Side-chain preferences of an antibody Fv against a bacterial HPr domain

A glutamate on a β-strand was the most distinctive residue of the target site, ringed in the starting model by hydrogen-bonding side chains from the antibody's heavy chain. It belonged to a bacterial HPr domain-containing protein, whose N-terminal strand and a nearby helix also met the Fv. All structures and binding outcomes described here were predicted by computation, and none was measured in an assay.

The target sequence was: MVIIRSFEITNRLGIHARVAAKLVETANRFKAEVSLEKDGVEVNGRSILSILALYCPQGSRLTICTEGVDAQEAMAALASLIAEKFGET

The starting Fv was: VH: QVQLVQSGAEVKKPGASVKVSCKASGYNFTKFNIHWVRQAPGQGLEWIGYINPWRDKTYYNQKFKNRVTMTRDTSTSTAYMELSRLRSEDTAVYYCARHYPEKDRFVNALDIWGQGTTLTVSS VL: DIQMTQSPSSLSASVGDRVTITCKASQSIIYNDTNILNWYQQKPGKAPKLLIYAADTLQSGVPSRFSGSGSGTDFTLTISPVQAEDFATYYCQQYYGEPLTFGAGTKLELK

Predicted starting complex, target first:
């Protein structure tokens, strides 16, 4: 199954190095392919440098795509991480 | 006009391989996955797998995993499926189909199909 | 694997009839309140054609005499009124889990 969801980035610092590392760590728990997209640019969800290159400050709209056998579980984990503001304010 | 056009009919002997092509036109080829589905004479539809043409990533039905290879050429907007070690039970019409997922609506459907490629495997 | 059971395997109808085709999934195929179920029409010698996606939404260009309903495991395709061009084989298909699986098909024949 392919799942595509949009999220608003609401933590004050947006997606910086620590947040990118958390996204990659979360994605790596699953077999599903994970990609991130902003403003028509799609990157590998398992590459910290690629995620940082998207440039996602607070208020950005980030689209996540998961595809594969555990795409649902991968999306749920990534969505929870975003909903928790990556453990930040 | 969005369409998928497949290569012509094939006749093969057991143990041979076949490579079927599927040329896309009228849309951005790398934005949509391509599935392969087959139909044996007088029977239903069987999913073989798909390729993500952007990432060159493949997903195979376990039944075919050791005999199928899916590839693509983004410069010609063409997907390929190769099936090896052919048997008589591989005789079927082989279809390619475009996968259409919708963002935030969770829609996943095969919205555009190729015309089919008939494969006959016989001694 | 998610098994899709269609019934009946065939049925006969006249132009103007109301027909109902059922499809049952071996487990729930809902993701986030969306049923990941599609219906296809196939005429002899032709590729399948998408009719309905998400259980109940008509594909562009499909006549309103086609409708889909159901949720979870139990799904229905309804054709009312049947027209001459509707005599074909109909397949349900789930895209909730891999492998993608189709029902065995329902052949709608002219009575």

Numbering ran sequentially along each chain and followed no antibody scheme. Binder residues are marked VH or VL, and all others belong to the target. Each mutant was made from, and compared with, the best design so far, called the incumbent.

The first mutant, VH Y50→R + VH F106→L, was predicted to bind far worse. VH Y50 in CDR-H2 had lain against target E67 and hydrogen-bonded to it, while VH F106 in CDR-H3 had covered I3 and R5. Arginine might have seemed a natural partner for glutamate, but both swaps removed an aromatic surface. The mutant could not be placed reliably on the target, and neither swap could be blamed alone.

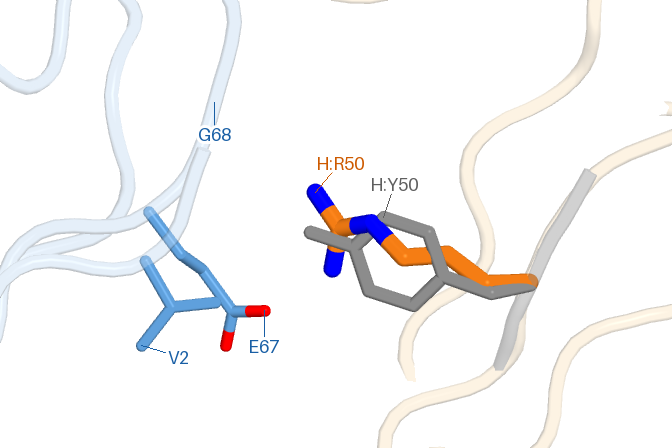
VH Y50→R is overlaid on the incumbent's pose near target V2, E67 and G68, with the old side chain gray, the new one orange and target residues blue. Each close-up shows one of several predicted models, with close polar atoms joined by dashes; the text goes by what most predictions agree on, which may be fewer bonds.

VL I36→F, in CDR-L1, was predicted to destabilize the complex severely. The isoleucine had rested against target M1. No dependable binding geometry emerged, but a plausible inference was that a rigid ring did not fit where the smaller aliphatic group had met the methionine.

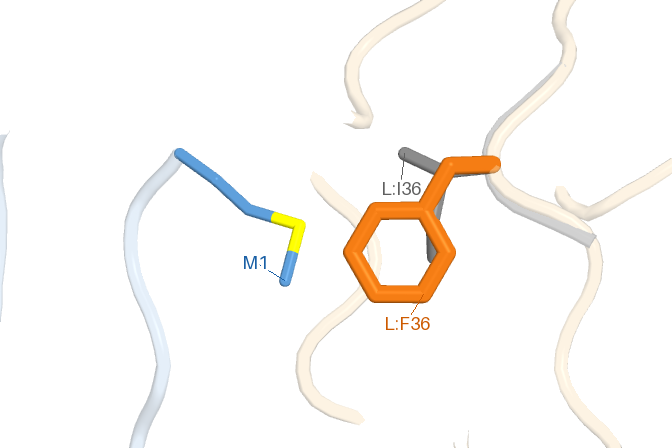
VL I36→F is overlaid on the incumbent's pose beside target M1.

VH N33→W + VL Y95→V came out far behind in the prediction. VH N33 in CDR-H1 had hydrogen-bonded to target E67, and VL Y95 in CDR-L3 had leaned on M1. The new arrangement was uncertain, so crowding at the glutamate and reduced cover for the methionine both remained possible causes.

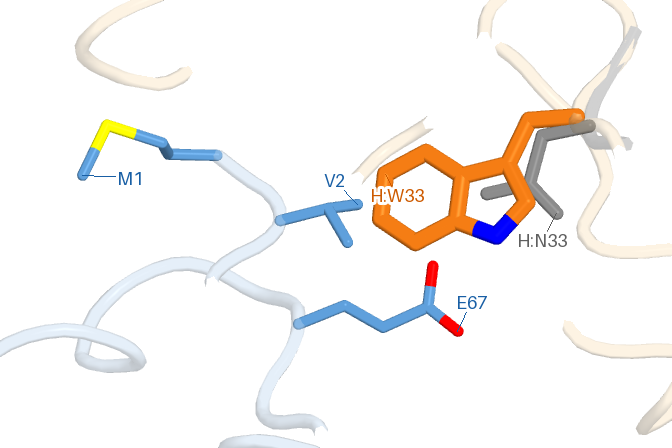
VH N33→W is superimposed on the incumbent's pose with target M1, V2 and E67.

Combining VH D104→Y + VL L100→Y was predicted to be very harmful. VH D104 in CDR-H3 had paired its backbone with that of target I4 and hydrogen-bonded to S6, whereas VL L100 in CDR-L3 had made no lasting target contact. Both swaps added bulk, but without a trustworthy model their effects could not be traced.

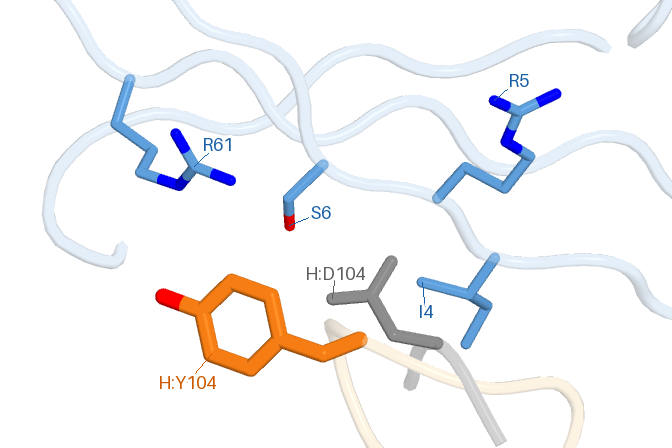
VH D104→Y is shown with target I4, R5, S6 and R61.

The CDR-H3 mutant VH P101→Y + VH K103→I + VH F106→D was predicted to bind much worse. The original residues had lined the target's first strand, with VH P101 on V2 and I4, VH K103 on I4, and VH F106 on I3 and R5. A carboxylate beside the nonpolar I3 may have been costly, although no swap was isolated and the mutant's position stayed unresolved.

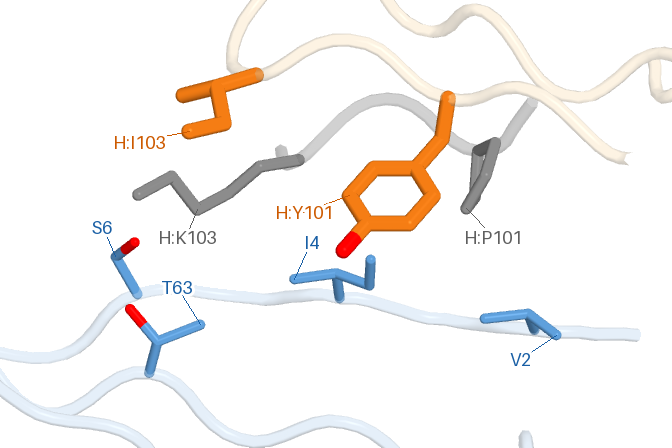
VH P101→Y + VH K103→I are overlaid on the incumbent's pose near target V2, I4, S6 and T63.

VH P101→Y + VL N32→D came out ahead in the prediction and became the incumbent. The tyrosine kept proline's contacts with target V2 and I4, presumably offering these branched side chains a broader face. VL D32 in CDR-L1, like the asparagine before it, had no persistent partner at this stage. Elsewhere, VH R55 gained a salt bridge to E42 and VH N108 settled against M1. The credit could not be divided, but the result suggested that the tyrosine alone had not caused the preceding loss.

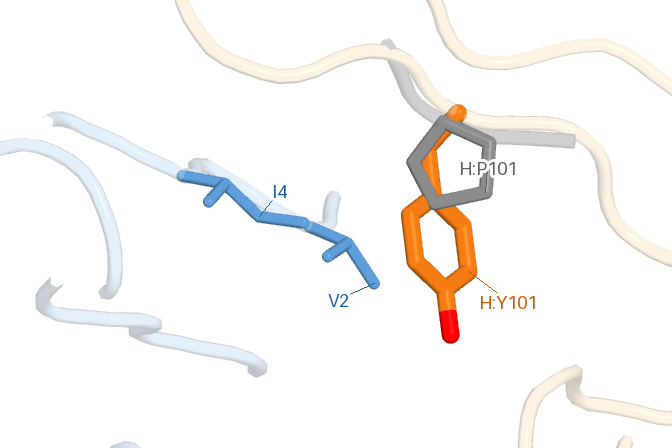
VH P101→Y is shown beside target V2 and I4.

For VH R55→Q + VH Y101→M, the prediction was a greatly destabilized complex. VH R55 in CDR-H2 had touched target E33 and paired with E42, and VH Y101 had covered V2 and I4. The swaps removed both a positive charge near acidic residues and a ring over aliphatic ones. No reliable structure showed which mattered more.

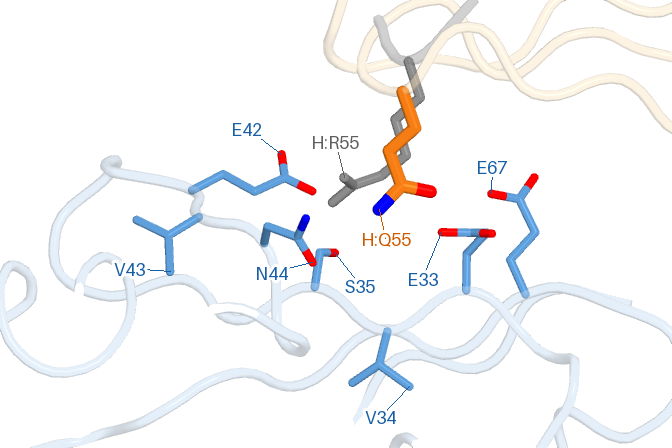
VH R55→Q is shown among target E33, V34, S35, E42, V43, N44 and E67.

VL Y96→N, in CDR-L3, was predicted to be harmless but no improvement, and was not retained. Tyrosine had lain against target Q72 and hydrogen-bonded to it, while asparagine bonded to Q72 through both backbone and side chain. VL Y95 gained a hydrogen bond to the M1 backbone as VL Y31 lost its contact with that residue. A small amide apparently served this helical glutamine about as well as a ring.

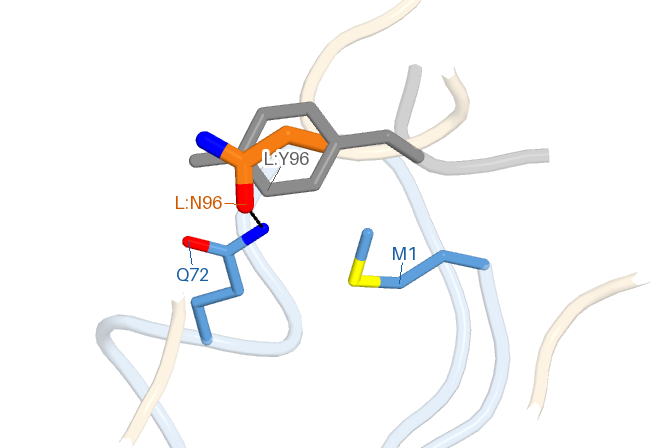
VL Y96→N is shown with target M1 and Q72.

VL Y95→F was predicted to bind far better and was carried forward. Removing the hydroxyl left a ring that only grazed target M1, and the model also lost the contact of VH Y59 with E67 and the hydrogen bond from VL Y96 to Q72. These contacts did not explain the gain. One possibility was that the position suited a side chain with no polar group to bury.

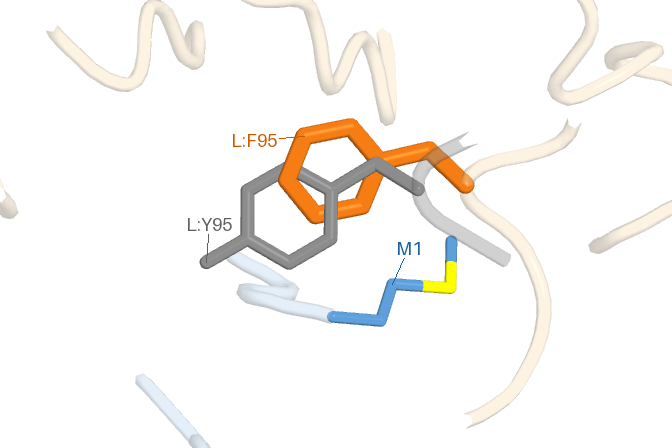
VL Y95→F is shown next to target M1.

VH W54→K + VH Y59→D + VL F95→M was predicted to stabilize the complex, and all three swaps entered the incumbent. In CDR-H2, VH W54 had lacked a regular partner, whereas the lysine lay along target E42 and formed a salt bridge with it. VH Y59 had only brushed E33, E67 and G68, and its replacement made no stable contact. VL M95 remained as marginal to M1 as the phenylalanine had been. The new charge pair was the most visible explanation, though it was not tested alone.

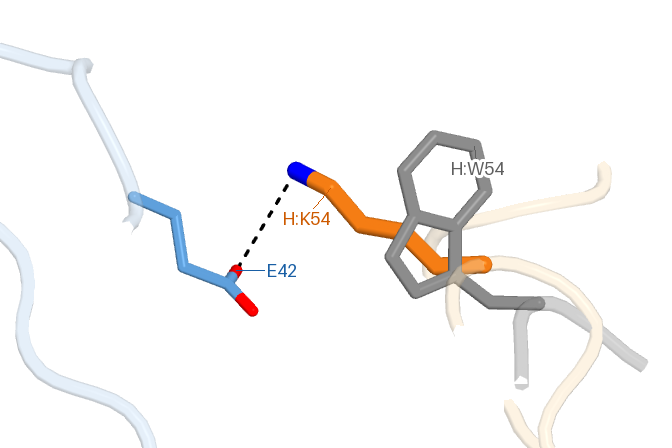
VH W54→K is shown with target E42.

The prediction put VH Y101→K + VH F106→Y far behind. The lysine kept target I4 but lost V2, while the new tyrosine still covered I3 and R5. VL D32 lost a salt bridge to R5 that it had formed by then, and VH K54 no longer lay against E42. New contacts, including a salt bridge from VH K103 to E37, evidently did not compensate. Added polarity along the hydrophobic strand, from either swap, may have been responsible.

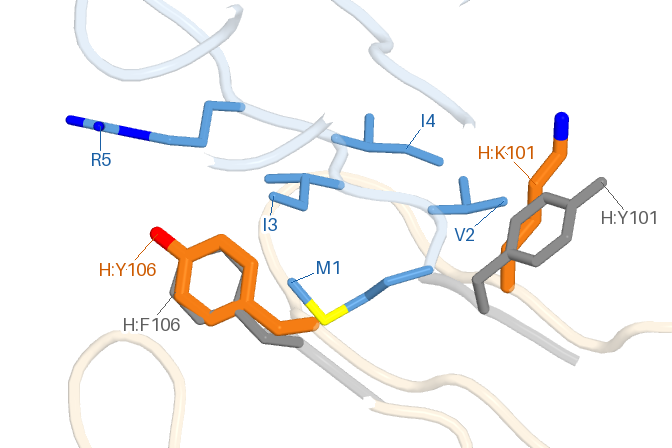
VH Y101→K + VH F106→Y are shown along target M1 to R5.

VH Y50→H + VL Y31→F was predicted to be strongly harmful. The shorter histidine scarcely reached target E67, and the hydrogen bond there disappeared. In CDR-L1, phenylalanine preserved the contacts with M1, I3 and Q72 but lost the hydrogen bond to R5. VH K54 also lost its close fit against E42. One or both tyrosine hydroxyls therefore seemed to matter.

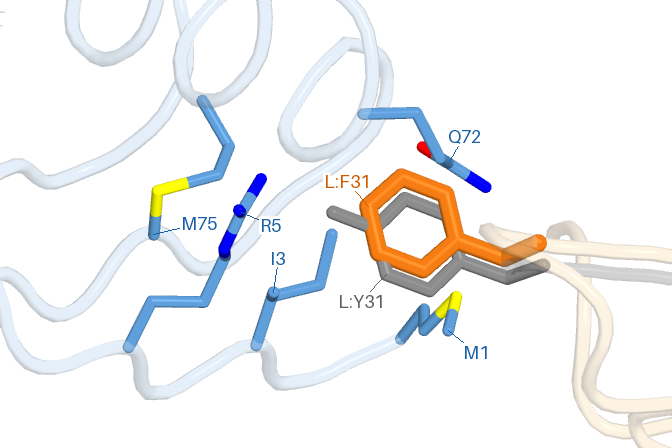
VL Y31→F is shown with target M1, I3, R5, Q72 and M75.

Much worse binding was predicted for VH N108→W + VL Y96→H. VH N108 in CDR-H3 had hydrogen-bonded to the backbone of target V2, and VL Y96 had engaged Q72. The mutant yielded no credible arrangement. Since the VL position had earlier tolerated asparagine, the bulky tryptophan was the likelier cause, although histidine was not cleared.

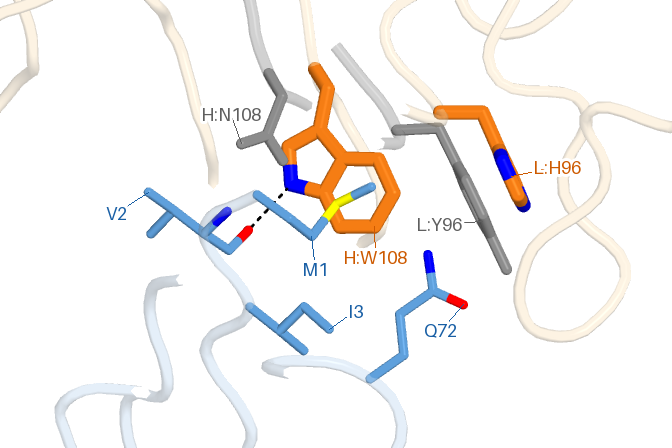
VH N108→W + VL Y96→H are shown near target M1, V2, I3 and Q72.

On its own, VH D104→Y was predicted to bind worse. The backbone pairing with target I4 and the hydrogen bonds to S6 gave way to a glancing contact with S6. VL E98 gained contact with V69, while VH K54 packed less closely with E42. The large ring may have kept the loop from lying along the strand.

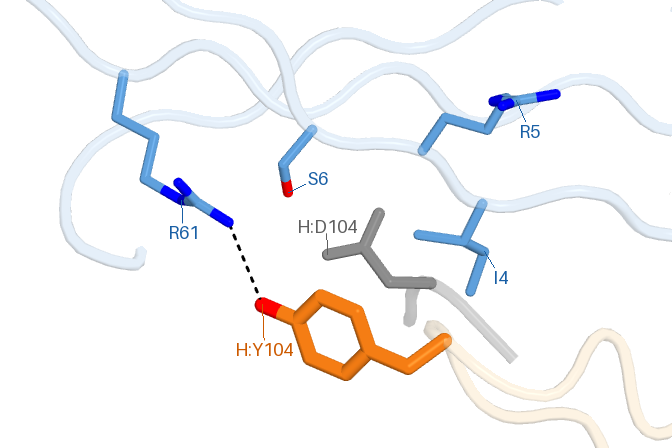
VH D104→Y is shown beside target I4, R5, S6 and R61.

VH R55→N + VH D104→G came out about level in the prediction, and the incumbent stayed. The arginine had by then formed a salt bridge with target E33 and a hydrogen bond with N44, whereas asparagine hardly reached E33. Glycine gave up the bonds to I4 and S6. VH Y101 also lost I4 and VL D32 lost R5, but VH K57 gained a salt bridge to E33 and VH K103 a hydrogen bond to T63. These lysines may have compensated, and the tolerance of glycine suggested that the earlier tyrosine's cost came partly from its bulk.

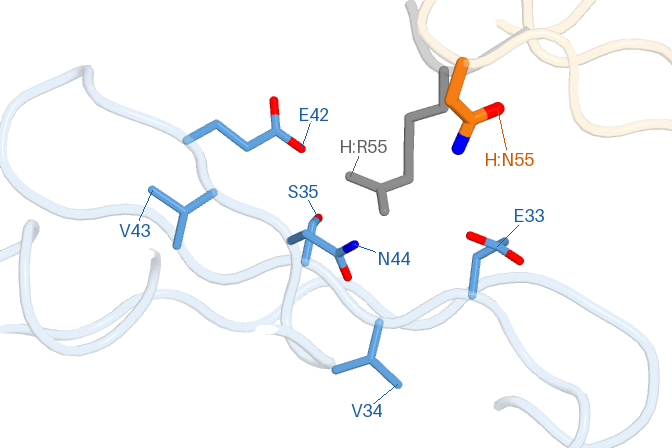
VH R55→N is shown with target E33, V34, S35, E42, V43 and N44.

VH N108→M was predicted to destabilize the complex greatly. Methionine exchanged the hydrogen bond to the target V2 backbone for nonpolar contact with M1, which VL I36 no longer touched. A salt bridge gained between VH K57 and E33 did not offset this. Together with the tryptophan mutant, the result implied that this position needed a compact polar group able to bond to the backbone.

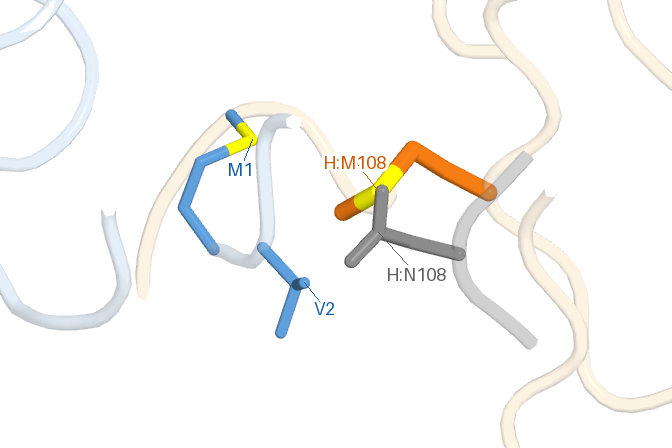
VH N108→M is shown beside target M1 and V2.

The best design overall was the tenth mutant, which differed from the start by VH W54→K + VH Y59→D + VH P101→Y + VL N32→D + VL Y95→M. It was predicted to bind far better than the starting Fv, and its interface was modelled with confidence.

Its sequence was: VH: QVQLVQSGAEVKKPGASVKVSCKASGYNFTKFNIHWVRQAPGQGLEWIGYINPKRDKTDYNQKFKNRVTMTRDTSTSTAYMELSRLRSEDTAVYYCARHYYEKDRFVNALDIWGQGTTLTVSS VL: DIQMTQSPSSLSASVGDRVTITCKASQSIIYDDTNILNWYQQKPGKAPKLLIYAADTLQSGVPSRFSGSGSGTDFTLTISPVQAEDFATYYCQQMYGEPLTFGAGTKLELK

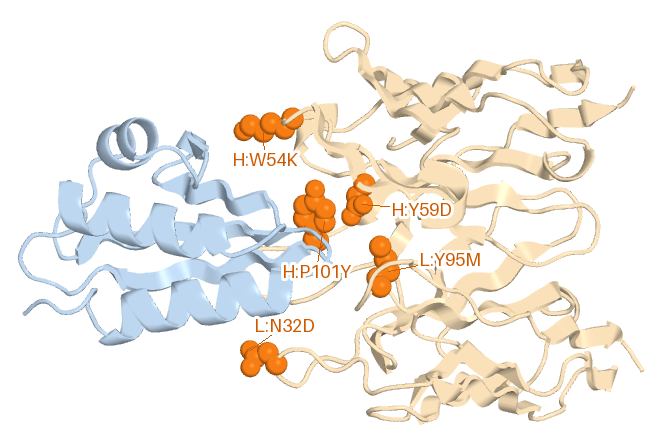
The whole final complex is shown with the target pale blue, the binder pale orange and the side chains that differ from the start as orange spheres.

Taken together, the predictions favored a binder that covered the target's N-terminal residues with aromatic and aliphatic groups: VH Y101 over V2 and I4, VH F106 over I3 and R5, and VL Y31 and VL I36 around M1. They favored the small amide of VH N108 at the V2 backbone, and neutral hydrogen-bond donors at VH N33, VH Y50 and VH N52 around E67, though the last was never varied. Complementary charges accompanied the best design, with VH K54 at E42, VH R55 at E33 and VL D32 at R5. At VL position 95, phenylalanine was clearly preferred to tyrosine, and methionine was compatible with further gain.

The predictions allowed asparagine at VL position 96, and smaller residues at VH positions 55 and 104 when swapped together. Single swaps argued against added bulk at VL position 36 and VH positions 104 and 108. Combined swaps argued, less directly, against putting charge at VH positions 101 and 106 or giving up the hydrogen-bonding tyrosines that faced E67 and R5.